The target is a sensor histidine kinase from an Armatimonadota bacterium, and the sequence shown may be just one domain of it.

Target sequence: MKEDVERCLTSGMDDYLSKPVKLEVLQGMLEKWKVSDLSGEAAELPPIDHAFLNEMTGGDEEFTTELLQEFLRTIPPLLSQVEQALNAGDSEALARAAHTIKGSARSVGARAFAEIAFAVEQAGKEQRTGDASGAVRSLFAEWQRVKGYIEQQFLQQAA

The binder is a minibinder of 63 residues, starting from this sequence: QNEYERIKALFFELRRLAQRSPDDVDPDEIIDEAARRAGFPPVPESQRRLLRAFIRRARRRRQ

In silico complex, binder last:
């Protein structure tokens, strides 16, 4: 279980390992990341991995802003494509849009967002679009969390 | 082959090559070489704008 979560977080290693991760397993892992209600302090993954982002950008705040603004501009059309594909039962379109969201999320350190996108991608690849609505709802919810975090922590700082 | 580590490696190579190569080297050549060193496939055109901006910034911050 722990190794599977690490593989899901780390990249397209799942493509090379050739062992598909079931959507329900991924949803269970994501629910565990949001189980913090019982602890009294949220143990949720942060919306953006700051250490990753700082290491990647070398601490360059202007470039970090450009990177995150491009991310915020890129994701909404892809989410619209996910929604349209889910409603149409179009498994290939679902997998394609989710795949692109996953890569974009990883590039900015949005790890939870990337994991949810991976679950949606897998549902599309396995032609289980009917089972994907929960993961898609989670994808939209995590997007709002990520977007709000970026706007508050990175784009509002100039004000 | 961790994708997050590969992304960090890509930006490390972009910075290093930008700061150590002559300013007349085409940024796209730096992008291609950094991608090869970091284990990425060729970078699509849609992603090159930000990487070119990163290279320009790395060159300015060379001191």
């Amino acid at each position: 279980m722990k190794e599977d979560v690490e593989r899901c977080l780390t990249s397209g290693m799942d493509d090379y390992l050739s062992k598909p991760v079931k959507l329900e397993v991924l949803q269970g892992m994501l629910e565990k990341w949001k189980v913090s209600d019982l602890s009294g302090e949220a143990a949720e993954l942060p919306p953006i991995d700051h250490a990753f982002l700082n290491e990647m950008t070398g601490g360059d705040e202007e470039f970090t802003t450009e990177l995150l603004q491009e991310f915020l501009r890129t994701i909404p059309p892809l989410l619209s494509q996910v929604e349209q594909a889910l409603n149409a039962g179009d498994s290939e379109a679902l997998a394609r849009a989710a795949h692109t969201i996953k890569g974009s999320a990883r590039s900015v350190g949005a790890r939870a967002f990337a994991e949810i996108a991976f679950a949606v991608e897998q549902a599309g690849k396995e032609q289980r679009t009917g089972d994907a609505s929960g993961a898609v709802r989670s994808l939209f919810a995590e997007w709002q969390r990520v977007k709000g975090y970026i706007e508050q922590q990175f784009l509002q700082q100039a004000a | 082959q961790n994708e997050y580590e590969r992304i960090k490696a890509l930006f490390f190579e972009l910075r290093r090559l930008a700061q150590r190569s002559p300013d007349d080297v085409d940024p796209d050549e730096i992008i291609d070489e950094a991608a090869r060193r970091a284990g990425f496939p060729p970078v699509p055109e849609s992603q090159r704008r930000l990487l070119r901006a990163f290279i320009r910034r790395a060159r300015r911050r060379r001191q």

The site is mostly helical. It includes the target's hydrophobic Phe52, Met56, Phe63 and Leu67, its acidic Glu55, Asp60, Glu62, Glu66 and Glu70, and its basic Arg73, Arg106 and Arg111. The binder meets it with its first and third helices.

Every structure and binding outcome here comes from computation rather than measurement. Each trial makes one replacement in the running best, which at first is the starting design.

## Trial 1: Phe11 to Ala

Is the Phe11 to Ala variant predicted to bind more tightly than the running best? No, less tightly. In the binder's first helix, Phe11 rests against the target's Met56 and Phe63. Alanine still touches Met56 but no longer reaches Phe63, so the loss probably reflects hydrophobic surface left uncovered.

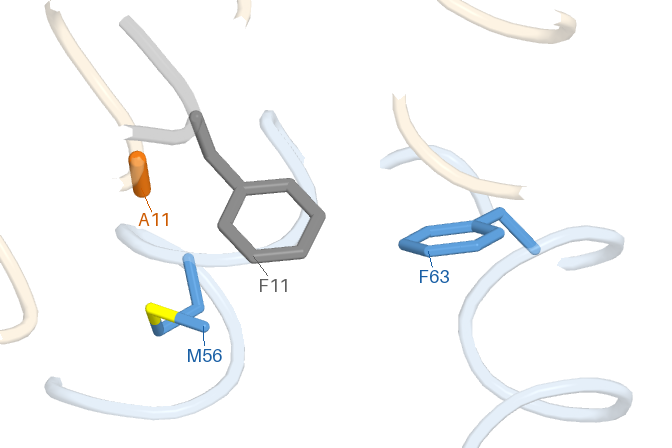
Phe11 to Ala, with the old side chain gray, the new one orange, and the target's Met56 and Phe63 blue. Throughout, dashed lines are the polar contacts of just the one model drawn; the discussion ignores those that don't recur across predictions.

## Trial 2: Arg49 to Pro

Is predicted binding enhanced by replacing Arg49 with Pro? No, it is diminished. Arg49, in the binder's third helix, forms a salt bridge with the target's Glu70, though it also lies near the like-charged Arg73. Proline touches Glu70 without pairing with its charge, the binder shifts, and the binder's Arg61 stops packing against the target's Asp60. The missing bridge and proline's tendency to disturb helices may both contribute.

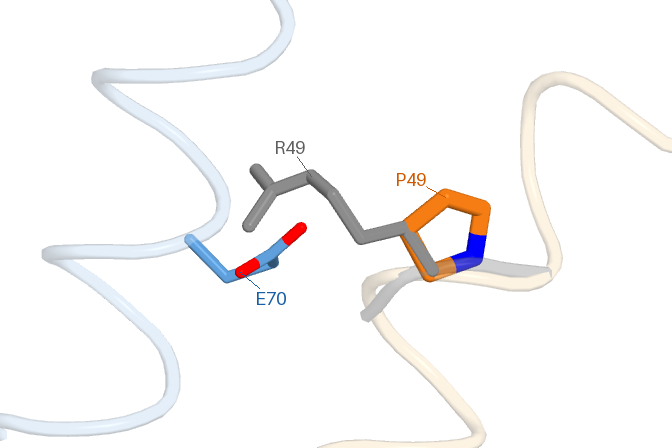
Arg49 to Pro beside the target's Glu70, with the old binder overlaid on the new pose.

## Trial 3: Leu50 to Phe

What's the likely effect of Leu50 to Phe? A large loss in predicted binding. Leu50, in the binder's third helix, nestles against the target's Leu67 and alongside Glu66 and Glu70. The variant has no reliable placement on the target, so its contacts cannot be read. Phenylalanine is also hydrophobic, which suggests that the trouble is its larger, rigid ring.

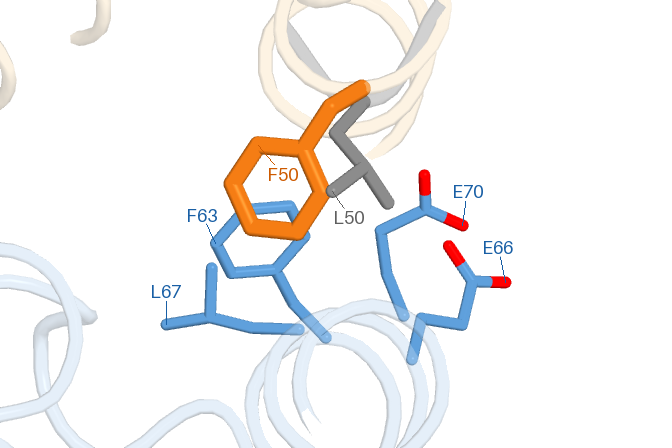
Leu50 to Phe overlaid on the earlier pose, near the target's Phe63, Glu66, Leu67 and Glu70.

## Trial 4: Arg57 to His

Does the Arg57 to His variant bind more tightly in the model than the running best does? No, less tightly. From the binder's third helix, Arg57 lies against the target's Glu62 and Phe63 and forms a salt bridge with Glu62. Histidine, shorter and mostly neutral, loses the bridge and touches Phe63 and Glu66.

The binder also moves. Its Phe11 gains contact with the target's Ser107, its Leu50 reaches the target's Phe71, and its Ser46 forms a hydrogen bond with the target's Thr100, while its Arg61 stops packing against the target's Asp60. The new contacts apparently do not make up for those lost.

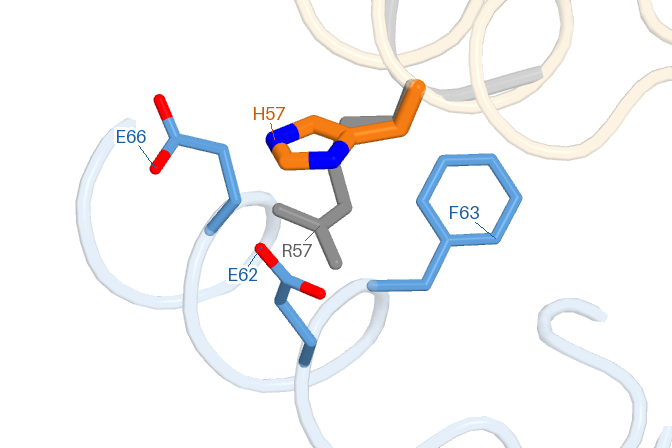
Arg57 to His near the target's Glu62, Phe63 and Glu66, with the old binder overlaid on the new pose.

## Trial 5: Ile7 to Met

Is binding expected to be enhanced by Ile7 to Met? No, diminished. Ile7, in the binder's first helix, sits against the target's Phe52, Met56 and Arg106. Methionine keeps Phe52 and Arg106 but trades Met56 for Ser107 as the binder shifts. Giving up a hydrophobic partner for a small polar one is a plausible cause.

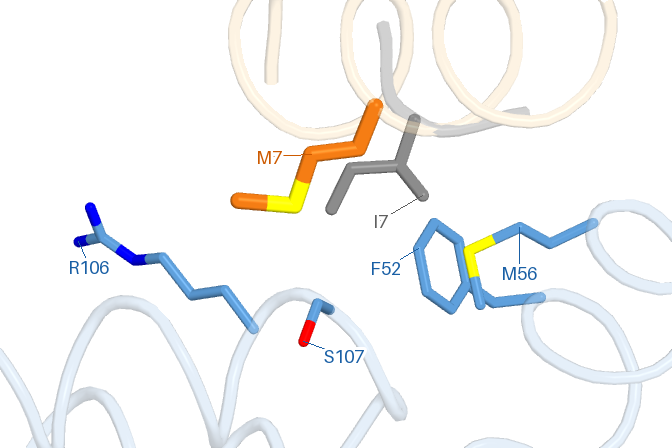
Ile7 to Met among the target's Phe52, Met56, Arg106 and Ser107.

## Trial 6: Arg15 to Ala

What is Arg15 to Ala likely to do? The prediction is a large loss in binding. Arg15, in the binder's first helix, donates a hydrogen bond to the backbone of the target's Met56. Alanine's side chain cannot do this, and the variant finds no dependable position on the target. That bond may help hold the helix in place.

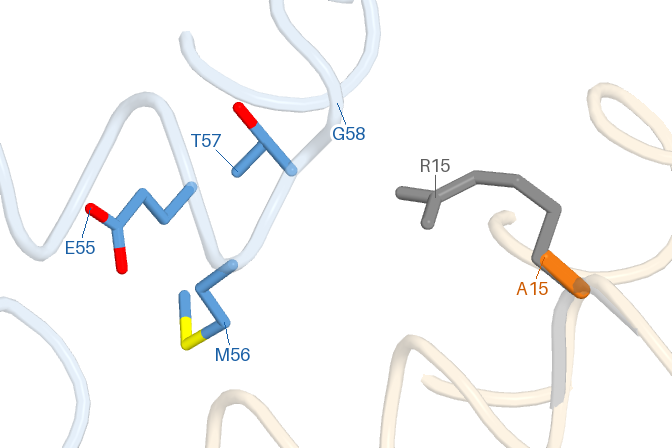
Arg15 to Ala overlaid on the earlier pose, beside the target's Glu55, Met56, Thr57 and Gly58.

## Trial 7: Phe54 to Asn

Is the Phe54 to Asn variant expected to bind more tightly than the running best? No, far less tightly. Phe54, in the binder's third helix, covers the target's Thr57 and Phe63. With asparagine, the arrangement of the complex becomes uncertain. A small polar amide is probably a poor substitute for a broad ring against this largely nonpolar surface.

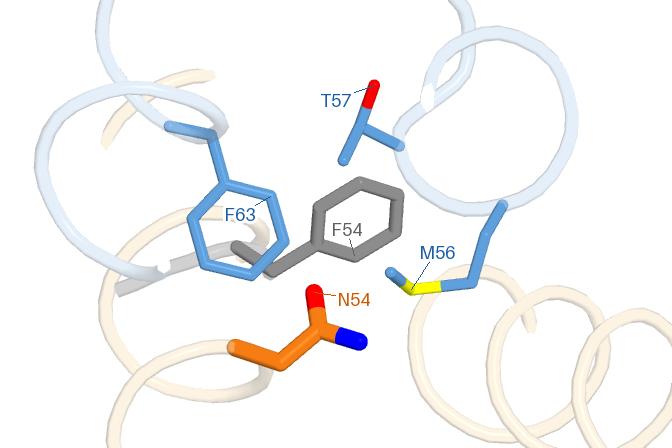
Phe54 to Asn near the target's Met56, Thr57 and Phe63.

## Trial 8: Lys8 to Gly

Does Lys8 to Gly enhance computed binding? No, it diminishes it greatly. Lys8, in the binder's first helix, lies along the target's Phe52, Glu55 and Met56 and forms a salt bridge with Glu55. The glycine variant cannot be placed with confidence. Glycine removes the packing and the charge at once and tends to loosen helices, so this trial cannot separate those causes.

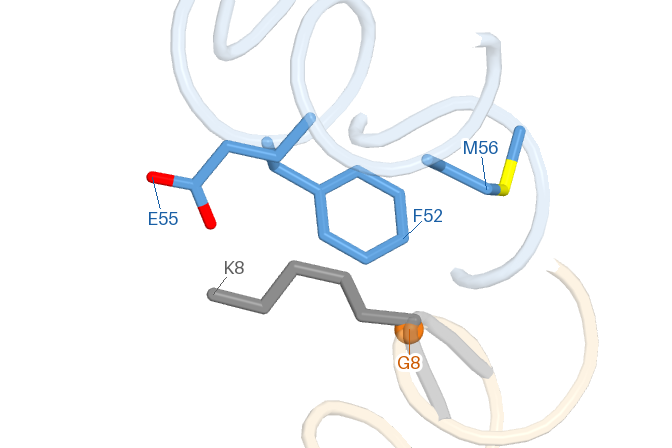
Lys8 to Gly overlaid on the earlier pose, facing the target's Phe52, Glu55 and Met56.

## Trial 9: Leu50 to Glu

What's the likely effect of Leu50 to Glu? A large predicted loss in binding. No trustworthy complex emerges, but glutamate would put a negative charge where the binder's leucine meets the target's hydrophobic Leu67 and acidic Glu66 and Glu70. Together with the phenylalanine result, this suggests that the position needs both nonpolar character and the right size.

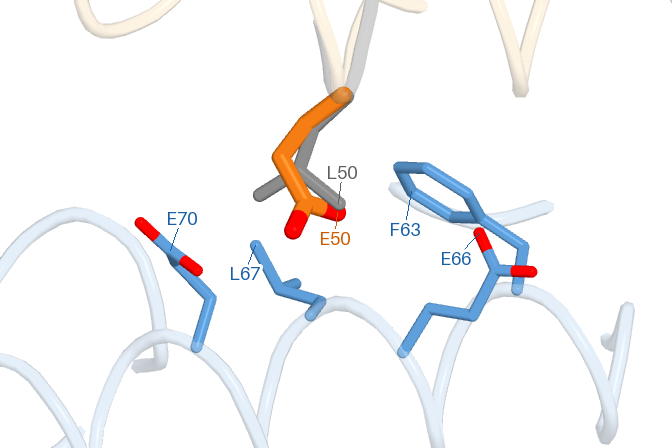
Leu50 to Glu overlaid on the earlier pose, near the target's Phe63, Glu66, Leu67 and Glu70.

## Trial 10: Phe54 to Glu

Is the Phe54 to Glu variant modelled as binding more tightly than the running best? No, less tightly. Glutamate keeps the ring's contact with the target's Phe63, but loses Thr57 and brings a negative charge close to the target's Asp60. The binder's Arg61 also stops packing against Asp60. Both polar replacements point to a preference for a hydrophobic side chain here, though the contacts do not explain why glutamate costs less than asparagine.

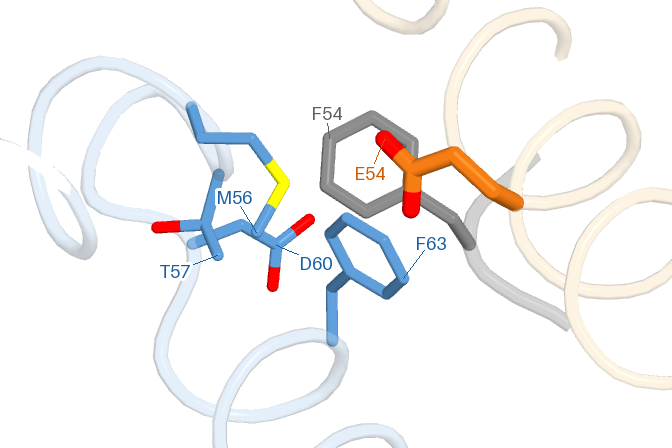
Phe54 to Glu near the target's Met56, Thr57, Asp60 and Phe63.

## Trial 11: Arg57 to Lys

Is predicted binding enhanced by Arg57 to Lys? No, it is sharply diminished. Lysine keeps the positive charge that the binder's arginine offers the target's Glu62, yet the variant has no well-defined binding position. Charge alone therefore seems insufficient, and arginine's reach and flat, hydrogen-bonding tip may matter. Why lysine fares worse than histidine is unclear.

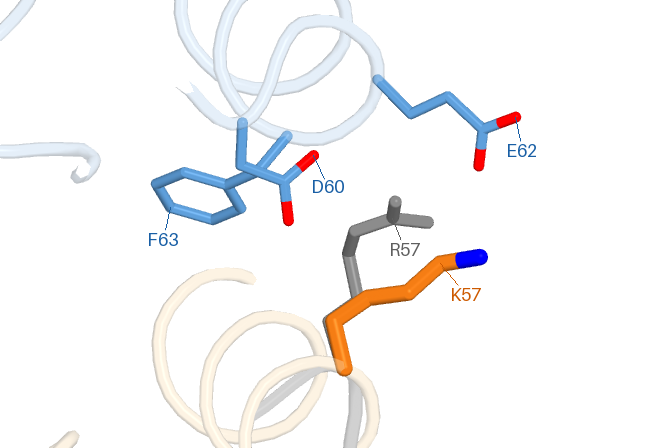
Arg57 to Lys overlaid on the earlier pose, near the target's Asp60, Glu62 and Phe63.

## Trial 12: Glu3 to Lys

What is the likely result of Glu3 to Lys? A large drop in computed binding. Glu3, near the start of the binder's first helix, rests against the target's Arg106, although without a salt bridge. The variant's placement is unreliable. Reversing the charge would set lysine beside a positive arginine, so repulsion is a reasonable explanation.

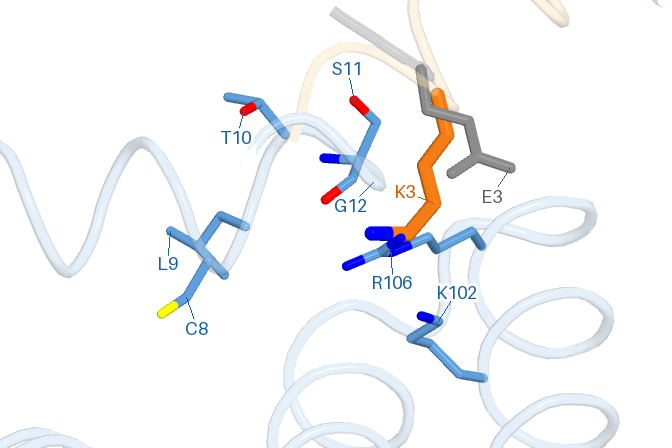
Glu3 to Lys overlaid on the earlier pose, with nearby target residues including Lys102 and Arg106.

## Trial 13: Phe11 to Leu

Is the Phe11 to Leu variant predicted to bind more tightly than the running best? No, much less tightly. Leucine remains hydrophobic, but the modelling yields no convincing complex. As with alanine, the binder may miss the ring that spans the target's Met56 and Phe63. Size alone cannot account for the result, since the smaller alanine costs less.

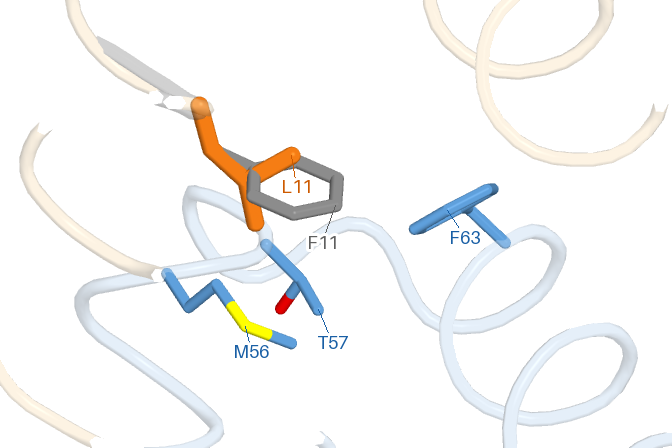
Phe11 to Leu overlaid on the earlier pose, near the target's Met56, Thr57 and Phe63.

## Trial 14: Tyr4 to Met

Is modelled binding enhanced by Tyr4 to Met? No, diminished. Tyr4, in the binder's first helix, lies against the target's Phe52, Arg106 and Arg111. Methionine keeps Phe52 and Arg111 but loses Arg106. Tyrosine's broad ring and polar tip may suit this mixed aromatic and charged surface better than a slender chain does.

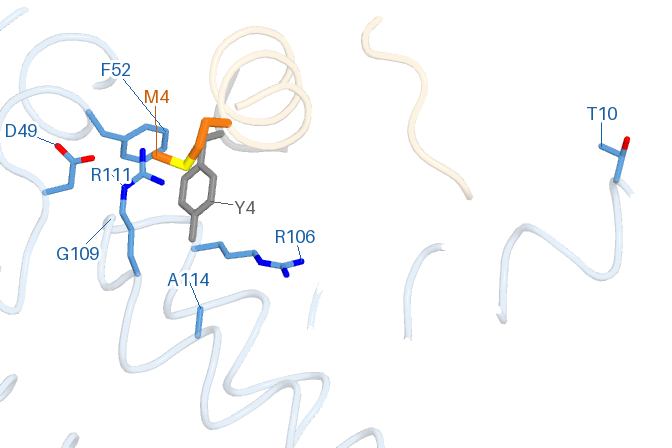
Tyr4 to Met, with surrounding target residues including Phe52, Arg106 and Arg111.

## Trial 15: Lys8 to Leu

What's the likely effect of Lys8 to Leu? A large gain in predicted binding, and this variant becomes the running best. The binder shifts, and leucine touches the same target residues as lysine did, Phe52, Glu55 and Met56, while giving up the salt bridge to Glu55.

The bridge is thus dispensable in the model. Leucine probably makes a better hydrophobic partner for Phe52 and Met56, and the earlier loss with glycine now looks more like a matter of packing or helix stability than of charge.

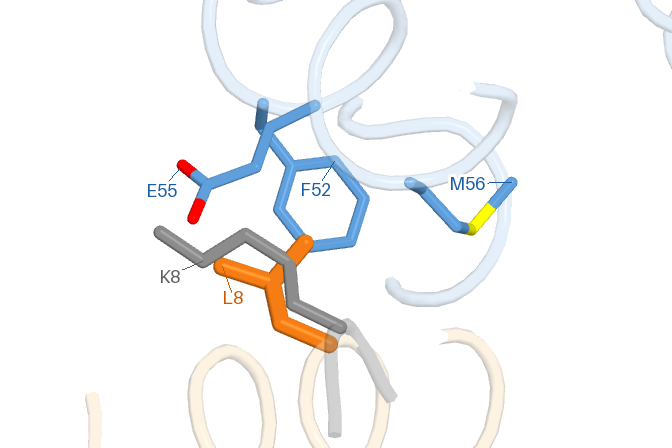
Lys8 to Leu against the target's Phe52, Glu55 and Met56.

## Trial 16: Ala53 to Leu

Is the Ala53 to Leu variant expected to bind more tightly than the running best? Yes, more tightly, and it becomes the running best, carrying Leu8 forward. Ala53, in the binder's third helix, only grazes the target's Glu66. Leucine settles against both Glu66 and Phe63. It seems to fill unused space beside an aromatic residue that the binder's Phe11 and Phe54 already touch.

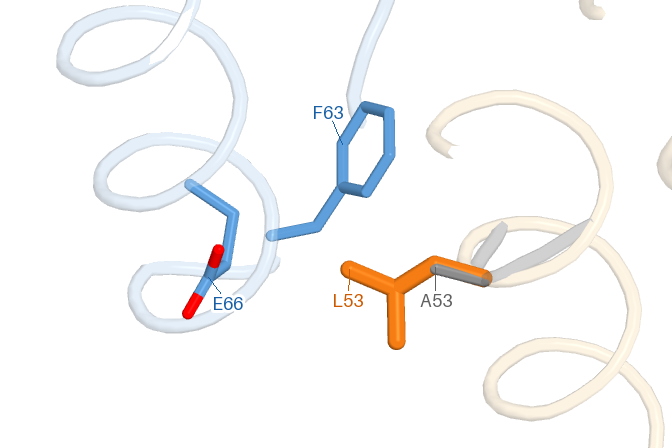
Ala53 to Leu beside the target's Phe63 and Glu66, with the old binder overlaid on the new pose.

## Trial 17: Tyr4 to Phe

Does Tyr4 to Phe enhance predicted binding? No, it diminishes it greatly. The replacement removes only a hydroxyl from the binder's ring beside the target's Phe52, Arg106 and Arg111, yet the complex can no longer be modelled with confidence. The contacts do not explain so large a loss. Tyrosine shows no hydrogen bond to the target, and methionine, which also lacks the hydroxyl, kept a defined position in the starting design.

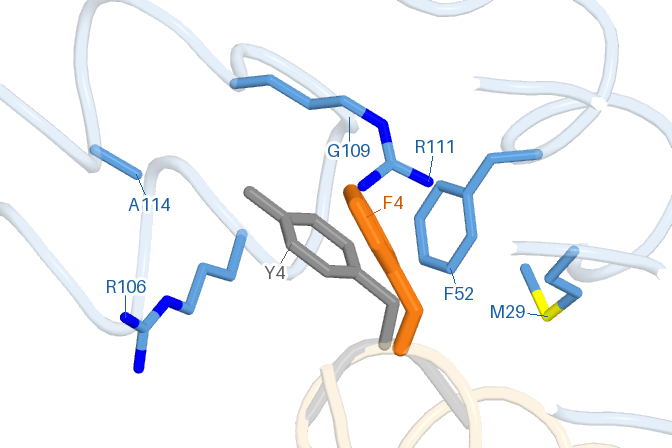
Tyr4 to Phe overlaid on the earlier pose, with nearby target residues including Phe52, Arg106 and Arg111.

## Trial 18: Ile7 to Met

What's the likely effect of Ile7 to Met now that Leu8 and Leu53 are present? A large loss in computed binding. Methionine keeps the target's Phe52 and gains Ser107, but loses both Met56 and Arg106.

As the binder shifts, its Glu3 exchanges packing against the target's Arg106 for a salt bridge. Its Leu50 loses contact with the target's Glu66, and its Arg49 loses a salt bridge to Glu66 that is present in the running best. In both backgrounds methionine gives up Met56 and moves the binder, suggesting that isoleucine's compact, branched shape fits better.

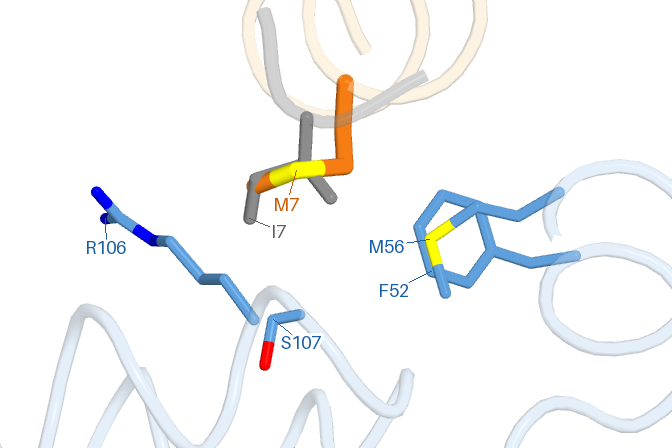
Ile7 to Met among the target's Phe52, Met56, Arg106 and Ser107.

## Trial 19: Gln47 to Phe

Is the Gln47 to Phe variant predicted to bind more tightly than the running best? No, far less tightly. Gln47, in the binder's third helix, has no consistent contact with the target, and phenylalanine merely brushes the target's Ser107. The binder shifts and its Arg49 loses the salt bridge to the target's Glu66. The added bulk appears to disturb the fit without finding a hydrophobic partner.

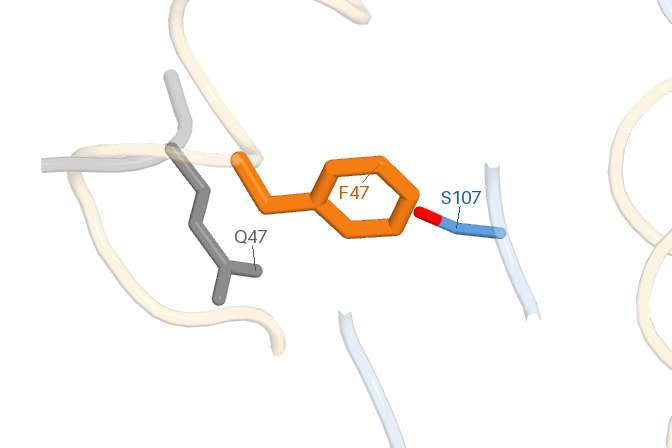
Gln47 to Phe near the target's Ser107.

## What this target wants from a binder

The overall best design carries Lys8 to Leu and Ala53 to Leu. Its interface is modelled with confidence, and its predicted binding is far better than that of the starting design.

Final sequence: QNEYERILALFFELRRLAQRSPDDVDPDEIIDEAARRAGFPPVPESQRRLLRLFIRRARRRRQ

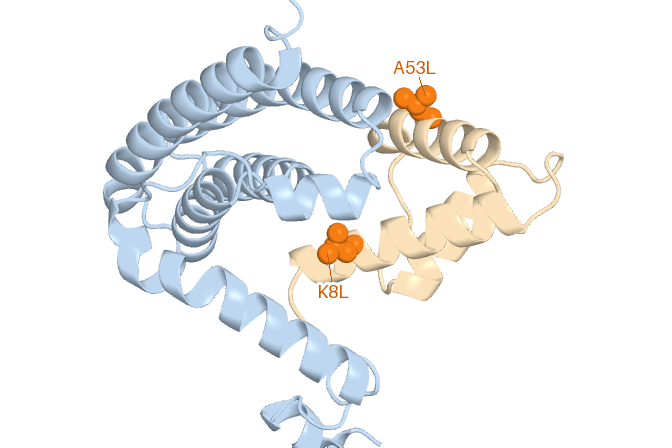
The whole final complex, with the target pale blue, the binder pale orange, and the replaced side chains, Leu8 and Leu53, as orange spheres.

The predictions favor close-fitting hydrophobic cover for the target's Phe52, Met56, Phe63 and Leu67. In the binder's first helix, that means branched Ile7 and Leu8 against Phe52 and Met56, and aromatic Phe11 spanning Met56 and Phe63. In its third helix, Leu50, Leu53 and Phe54 gather around Phe63, with Leu50 also meeting Leu67.

Around this core, the predictions favor keeping the binder's Tyr4 against the target's Phe52, Arg106 and Arg111, its Glu3 beside Arg106, and its Arg15 bonded to the backbone of Met56. Arginines suit the target's acidic stretch. In the final model, the binder's Arg49 pairs with Glu66 and Glu70, its Arg57 with Asp60 and Glu62, and its Arg61, never itself replaced, with Asp60.

The predictions disfavor polar or acidic side chains at binder positions 50 and 54, a positive charge at 3, a bulky ring at 47 or 50, glycine at 8 and proline at 49. They also caution against seemingly mild replacements, since Tyr4 to Phe, Ile7 to Met, Phe11 to Leu and Arg57 to Lys all weaken computed binding. What they reward is a helix-friendly hydrophobic side chain where the binder already faces a nonpolar part of the target, even at the cost of a salt bridge.